# Varying an antibody Fv against a zinc-containing ferredoxin

The target is an archaeal zinc-containing ferredoxin: MGIDPDFAKKRQKVGTHAGHDVWGPVEPPTKLGIHGTRVAVDFDICIADGACIEVCPVSVYEWLETPGHPTSNKKADPVRENDCICCLACETACPVQAIKVSPP

Starting Fv, with heavy chain (HC) and light chain (LC) each numbered sequentially: VH: EVQLVQSGAEVKKPGASVKVSCKASGYTFTTYQIHWVRQAPGQGLEWIGGIVTIVGMGVYRRKFQGRVTMTADTSTSTVYMELSSLRSEDTAVYYCARRWIFRGLAVWGQGTLVTVSS VL: DVQVTQSPSSLSASVGDRVTITCRSSQSLLRERKIQYLSWYLHKPGKAPQLLIYEASKRASGVPDRFSGSGSGTDFTLTISSLQPEDFATYYCMQHRYLPYTFGQGTKVEIK

Structure prediction before any mutation:
Amino acid sequence: MGIDPDFAKKRQKVGTHAGHDVWGPVEPPTKLGIHGTRVAVDFDICIADGACIEVCPVSVYEWLETPGHPTSNKKADPVRENDCICCLACETACPVQAIKVSPP
Amino acid sequence: EVQLVQSGAEVKKPGASVKVSCKASGYTFTTYQIHWVRQAPGQGLEWIGGIVTIVGMGVYRRKFQGRVTMTADTSTSTVYMELSSLRSEDTAVYYCARRWIFRGLAVWGQGTLVTVSS
Amino acid sequence: DVQVTQSPSSLSASVGDRVTITCRSSQSLLRERKIQYLSWYLHKPGKAPQLLIYEASKRASGVPDRFSGSGSGTDFTLTISSLQPEDFATYYCMQHRYLPYTFGQGTKVEIK
């Protein structure tokens, strides 16, 4: 239902975006994969709620436009995942459990 | 309507502690951070810290680390800022404000005067 | 910490004057998708600060058209095109890209 917490064991890295890994499969615009490793957002689950962006004390996320995606036309992109302090606020706040935070 | 309502003025002696409350209404309390800013007489605005209400985690300016504690009570939608080991330099008006990530501090409480005097 | 320096510290002006206040950040406040983490506030004695401008150039709700913000990266400007009696106040910029958040020292706008 939410992001698979074991995604890094099951998926292949298929690219990078804004300095973070992209975990496949990716078939734009309808499958965009999981973005980030330390702070991972499943773009195929994310509904653009925005709570994660607001609760983050260190501004890990920015909006990324994703036209044509079935769940939303923008996603919370973890562009500064390396700034994460592992507070877990974003995991807790996401209504669809699209986010997994992993300690370094 | 979004509102932040703070507790009333306090007079304290050096070495004491003060705990200022900030009650939020008109929005989902756990979605937004509450930050604290003070202004001492004749001085500018000074950011103290903020609290990530959904997890109860405070983030503080280094100068206040060890003397300030911020807590949140989600059942009453209230944030508390406690400042200990008070000095005369801590005399100020203390404001709580709701942080909006791209806008900064958009909604402010009315302020609480804390006076520290012998 | 990111230093934010305002200029001038104070100024005297008459109703109807054009007023310009500058804010310089020691580090860039610009991130991806051109969001700028710089906001401007108005503060009068006995009142809470009021957000005027966010993202360097966007007016907050209810803020009159005479207030405008500009600039990018490290250099920012607040302009009041025609000063009104209610505009005599102290103005602050604040950066909120980096913790700790930091305010400029303030610019007091006084009646001439």
């Amino acid at each position: 239902m939410g992001i698979d917490p074991d995604f890094a064991k099951k998926r292949q890295k298929v690219g990078t975006h804004a300095g973070h890994d992209v975990w496949g499969p990716v078939e734009p615009p309808t499958k965009l994969g999981i973005h980030g490793t330390r702070v991972a957002v499943d773009f195929d689950i994310c509904i653009a709620d925005g709570a994660c962006i607001e609760v983050c004390p260190v501004s890990v996320y920015e909006w990324l436009e994703t036209p044509g995606h079935p769940t939303s036309n923008k996603k919370a992109d973890p562009v500064r995942e390396n700034d994460c302090i592992c507070c877990l606020a974003c995991e807790t706040a996401c209504p669809v459990q699209a986010i997994k935070v992993s300690p370094p | 309507e979004v509102q932040l309502v703070q507790s009333g003025a306090e007079v304290k002696k050096p070495g004491a502690s003060v705990k200022v409350s900030c009650k939020a209404s008109g929005y989902t309390f756990t979605t937004y951070q509450i930050h604290w800013v003070r202004q001492a007489p004749g001085q500018g605005l000074e950011w103290i810290g903020g609290i990530v209400t959904i997890v109860g985690m405070g983030v503080y300016r280094r100068k206040f680390q060890g003397r300030v504690t911020m807590t949140a009570d989600t059942s009453t939608s209230t944030v508390y800022m406690e400042l200990s080991s008070l000095r005369s330099e801590d005399t100020a008006v203390y404001y709580c404000a709701r942080r909006w990530i791209f806008r900064g501090l958009a909604v402010w409480g009315q302020g609480t005067l804390v006076t520290v005097s012998s | 910490d990111v230093q934010v320096t305002q200029s001038p510290s104070s100024l005297s002006a008459s109703v109807g004057d054009r007023v310009t206040i500058t804010c310089r950040s020691s580090q860039s406040l610009l991130r991806e998708r051109k969001i700028q983490y710089l906001s401007w506030y108005l503060h009068k004695p006995g009142k809470a600060p009021q957000l005027l401008i966010y993202e360097a150039s966007k007016r907050a709700s209810g803020v009159p058209d005479r207030f405008s913000g500009s600039g990018s990266g490290t250099d920012f400007t607040l302009t009041i095109s025609s000063l009104q009696p209610e505009d005599f106040a102290t103005y602050y910029c604040m950066q909120h890209r980096y913790l700790p958040y930091t305010f400029g020292q303030g610019t007091k706008v006084e009646i001439k």

Every structure and binding outcome here is computed from models of the complex, not measured.

## HC T31S, V59W and I101D

How do these changes affect binding relative to the starting design, our incumbent?

Prediction: Negatively.

The mutant cannot be placed reliably on the target. HC I101 originally rests against target I53 and E54, so aspartate may be repelled by that glutamate. HC T31 and V59 only graze the target, though their replacements could also contribute.

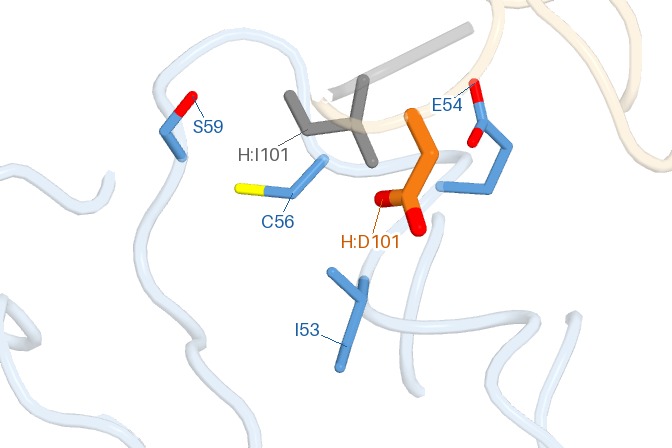
HC I101D overlaid on the incumbent's pose, with the old side chain gray, the new one orange, and target I53, E54, C56 and S59 blue. Throughout, dashed lines are the polar contacts of just the one model drawn; the text goes by what most predictions agree on, which may be fewer bonds.

## HC I101A

Is alanine here an improvement or a regression?

Prediction: An improvement, and the new incumbent.

Alanine keeps isoleucine's packing against target I53 and E54 and its backbone hydrogen bond to E54, suggesting that the extra bulk is unnecessary. Nearby, HC R99 trades its bonds with target E54 for a hydrogen bond to S59.

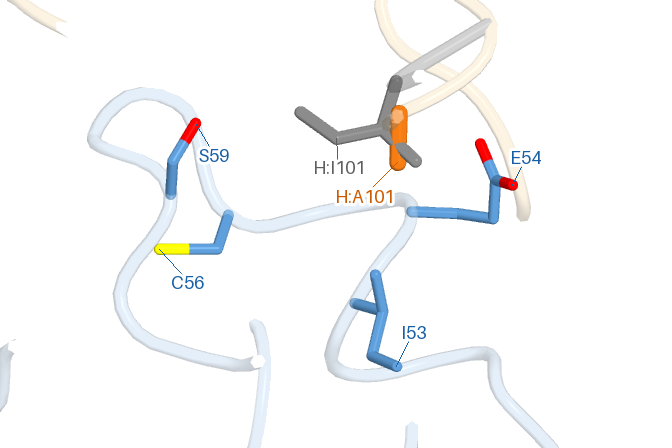
HC I101A beside target I53, E54, C56 and S59.

## LC I35Y and R97L

Does this pair make a stronger or weaker binder?

Prediction: Much stronger. Both changes carry forward.

LC 35 contacts target E62 before and after. At LC 97, an arginine close to target R80 becomes a leucine that packs against it. Relieving that charge repulsion is a plausible explanation, although the tyrosine may share the credit.

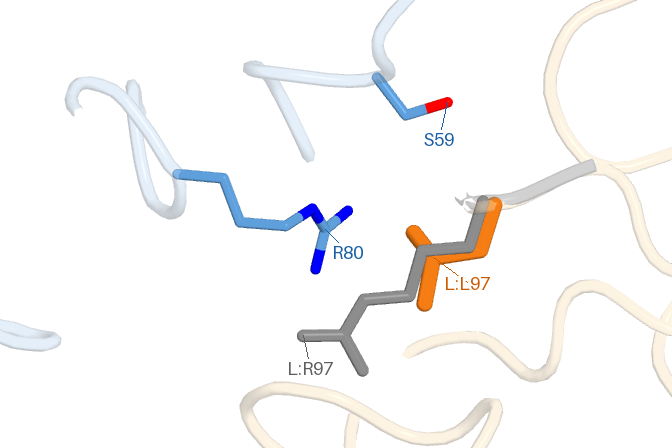
LC R97L beside target S59 and R80.

## HC Q33M and F102H, LC E32F

What effect does this trio have on binding?

Prediction: Strongly negative. The incumbent stays.

Methionine at HC 33 touches target P57 but loses glutamine's hydrogen bonds to the backbone of target E54, V55 and C56. Histidine at HC 102 gives up most of the packing against target I53, E62 and W63, while LC F32 only brushes target A18 and V79. These losses may add up.

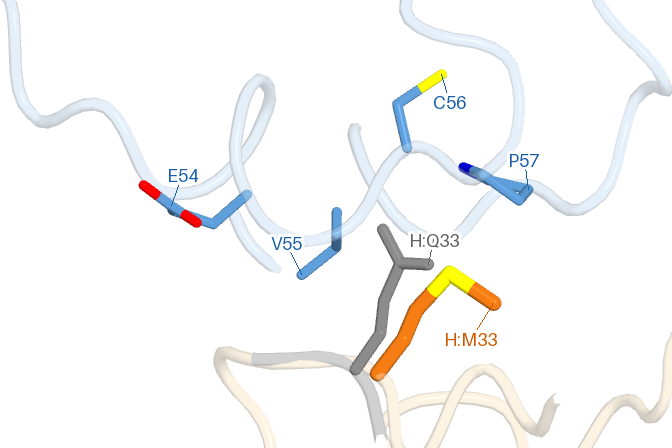
HC Q33M beside target E54, V55, C56 and P57.

## LC Y37N

Does asparagine here improve binding or set it back?

Prediction: A setback, so tyrosine stays.

LC Y37 lies against target S59 and hydrogen-bonds to E62 and R80. Asparagine makes no lasting contact, probably because it is too short to reach them.

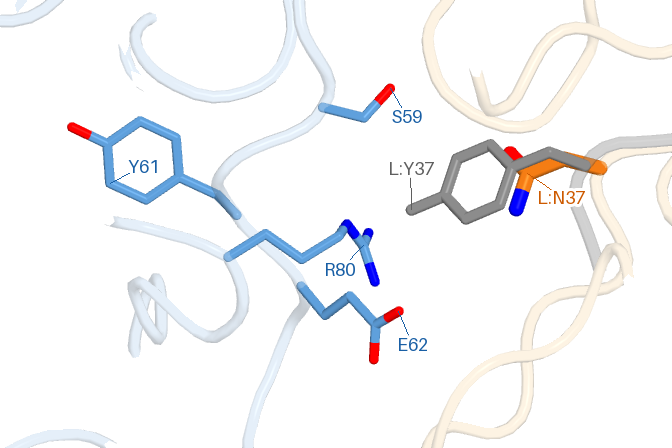
LC Y37N beside target S59, Y61, E62 and R80.

## HC R99G, LC L97F

Is this mutant stronger or weaker than the incumbent?

Prediction: Much weaker, and it is dropped.

Glycine removes the hydrogen bonds from HC R99 to target S59 and the C56 backbone, and may loosen the loop. LC F97 still meets target R80 and adds S59. The missing arginine is the likelier cause, but the pair does not isolate it.

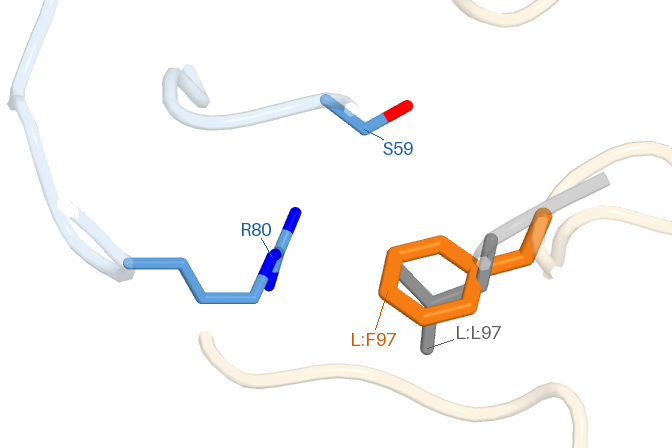
LC L97F beside target S59 and R80.

## HC R99Y

How does tyrosine at this position affect binding?

Prediction: Very negatively. Arginine stays.

No reliable binding pose emerges. Together with the glycine mutant, this suggests that the site near target C56 and S59 suits arginine's flexible reach and hydrogen-bond donors.

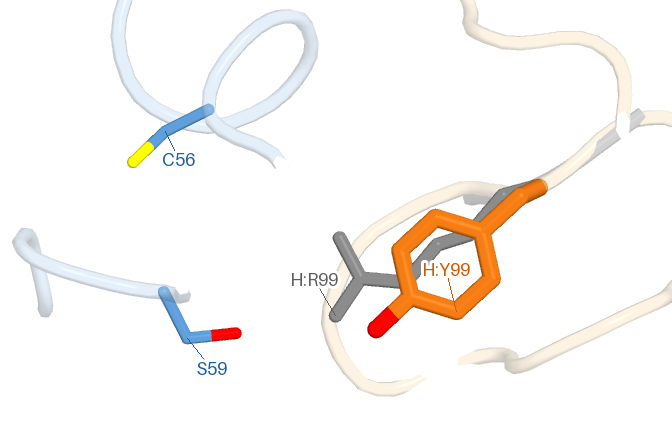
HC R99Y overlaid on the incumbent's pose, beside target C56 and S59.

## HC Q33L, LC R33Y

Is this pair an improvement or a regression?

Prediction: An improvement, and both changes are kept.

HC L33 preserves packing against target V55 and P57 while giving up glutamine's hydrogen bonds, so those bonds appear dispensable. LC Y33 settles against target E62, whereas the incumbent's arginine has no stable partner. Either change could drive the gain.

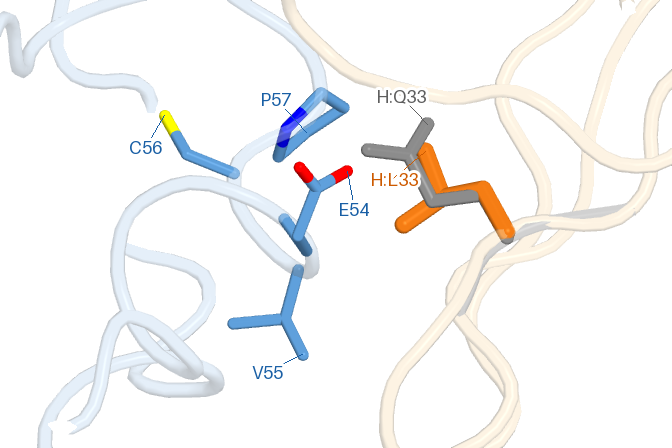
HC Q33L beside target E54, V55, C56 and P57.

## HC L33Y and V52Y, LC K34S

Do these changes strengthen or weaken binding?

Prediction: They weaken it sharply. None is kept.

HC Y33 exchanges target V55 for C87, and HC Y52 moves from target P57 to A89 and T92. LC 34 remains peripheral. HC I54 loses its packing against target V55 and A89, so the two rings may be displacing a useful neighbor.

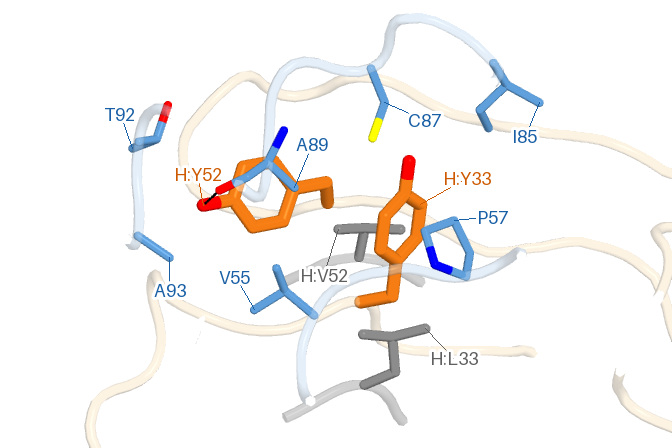
HC L33Y and V52Y near target V55, P57, C87, A89 and T92.

## HC V52I, LC E32Y and L97R

What does this combination do to binding?

Prediction: The effect is strongly negative. The incumbent holds.

HC I52 adds contact with target C87, and LC Y32 gains target A18 and V79. However, LC R97 puts a positive charge back beside target R80. That repulsion is a likely contributor, though HC I54 also loses its contact with target V55.

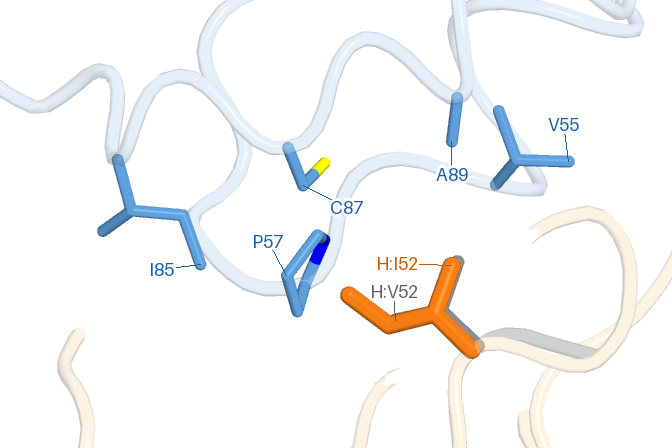
HC V52I near target V55, P57, I85, C87 and A89.

## HC W100H and A101N, LC R31S

Is this mutant a step forward or back?

Prediction: Forward. It becomes the incumbent.

HC N101 keeps the backbone hydrogen bond to target E54 and adds a bond to S59. LC S31 hydrogen-bonds to target E62, replacing an arginine that pairs with target D83 but sits near the like-charged R80. HC 100 only skims target E54 either way. Better polar matching may explain the combined gain.

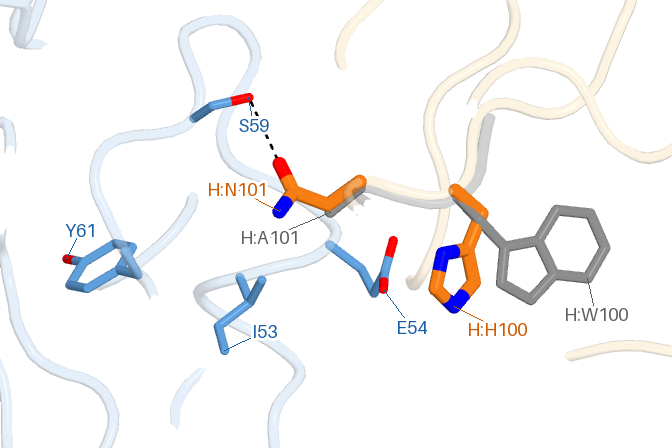
HC A101N and W100H beside target I53, E54, S59 and Y61.

## HC L33H, LC Y35N and Y37R

Does this trio bind more strongly or more weakly?

Prediction: More weakly, so it is set aside.

HC H33 adds a hydrogen bond to the target V55 backbone. LC N35 and R37 meet target E62 through a hydrogen bond and a salt bridge, respectively. Yet the tyrosines' packing against E62 is gone, and LC R37 lies near target R80, costs that may outweigh the new bonds.

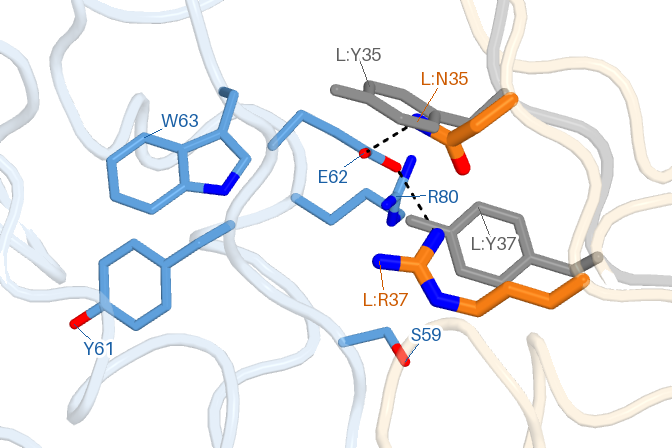
LC Y37R and Y35N near target S59, Y61, E62, W63 and R80.

## HC N101A, LC E32Y

What is this pair's effect on binding?

Prediction: Neutral. The incumbent remains.

HC A101 loses the hydrogen bond to target S59 but regains packing against E54, while LC 32 touches target A18 with either side chain. Unless the changes offset each other, the S59 bond is optional.

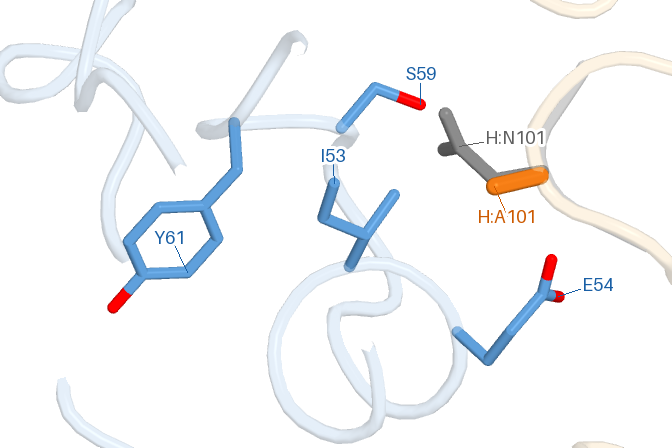
HC N101A beside target I53, E54, S59 and Y61.

## HC Y32G and I54Y, LC Y98F

Are these changes an improvement or a regression?

Prediction: A large regression, and none carries forward.

HC G32 loses the ring that rests on target E54. HC Y54 keeps target T92 and A93 but loses V55 and A89, and LC F98 gives up a faint contact with target D83. Lost heavy-chain packing seems the likeliest cause.

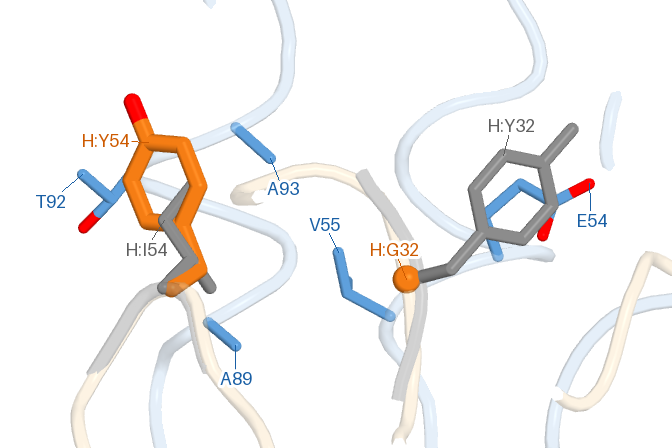
HC I54Y and Y32G near target E54, V55, A89, T92 and A93.

## HC V52S

Does serine here make a stronger or weaker binder?

Prediction: Neither; it is about on par, and valine stays.

Valine packs against target P57, whereas serine merely grazes target A89. The lost contact appears expendable, perhaps because HC L33 also covers that proline.

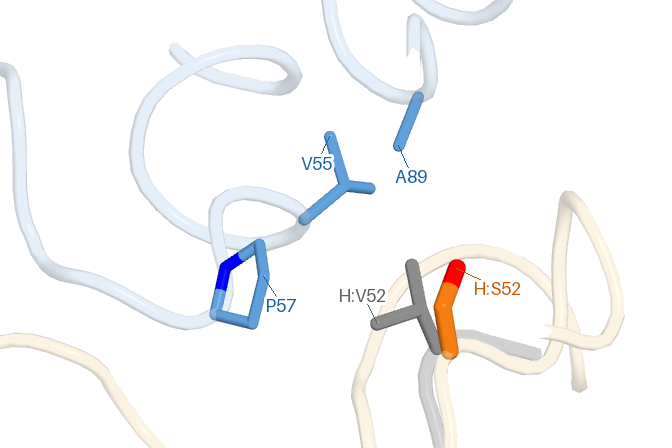
HC V52S beside target V55, P57 and A89.

## HC T31E

How does glutamate here affect binding?

Prediction: Roughly neutral, so threonine stays.

Both side chains make only glancing contact with target E54 and V55. The added charge probably remains exposed to solvent at the edge of the interface.

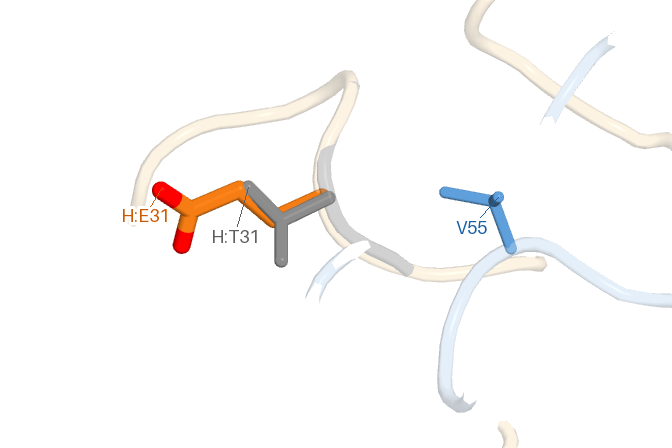
HC T31E beside target V55.

## The resulting design

The best design overall carries HC Q33L, W100H and I101N with LC R31S, R33Y, I35Y and R97L. It is predicted to bind far better than the start, with a confidently modeled interface.

Its sequence: VH: EVQLVQSGAEVKKPGASVKVSCKASGYTFTTYLIHWVRQAPGQGLEWIGGIVTIVGMGVYRRKFQGRVTMTADTSTSTVYMELSSLRSEDTAVYYCARRHNFRGLAVWGQGTLVTVSS VL: DVQVTQSPSSLSASVGDRVTITCRSSQSLLSEYKYQYLSWYLHKPGKAPQLLIYEASKRASGVPDRFSGSGSGTDFTLTISSLQPEDFATYYCMQHLYLPYTFGQGTKVEIK

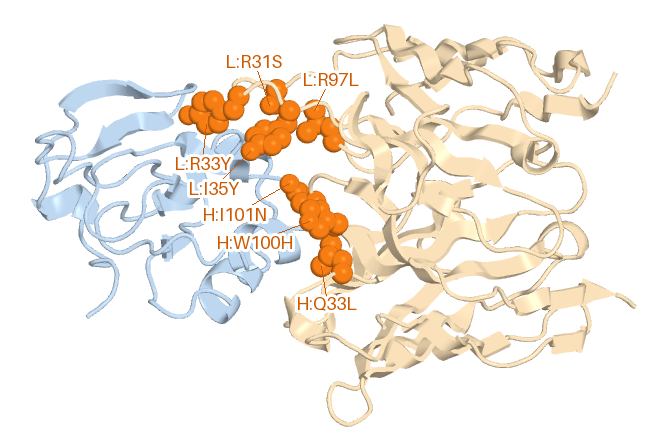
The whole final complex, with the target pale blue, the binder pale orange and side chains that differ from the start as orange spheres.

## What this target wants from a binder

On the heavy chain, the predictions favor aliphatic side chains over the target's nonpolar patch: HC L33 against target V55 and P57, and HC I54 against target V55, A89, T92 and A93. HC Y32 and F102 add aromatic packing on target E54 and I53, respectively. Single changes support arginine at HC 99, bonding to the target C56 backbone, and alanine over isoleucine at HC 101, where asparagine appears to serve about as well.

On the light chain, they favor neutral residues around target E62 and R80. LC Y37, which bonds to both, has the clearest support. LC S31 and Y35 at target E62, LC Y33 at target H17 and D77, and LC L97 at target R80 all come from favorable combinations.

The predictions argue against positive charge near target R80, aspartate at HC 101 and tyrosines at HC 33, 52 and 54, although each warning rests on grouped changes. They tolerate glutamate at HC 31 and serine at HC 52, and they repeatedly disfavor mutants that gain new contacts while disrupting several established ones.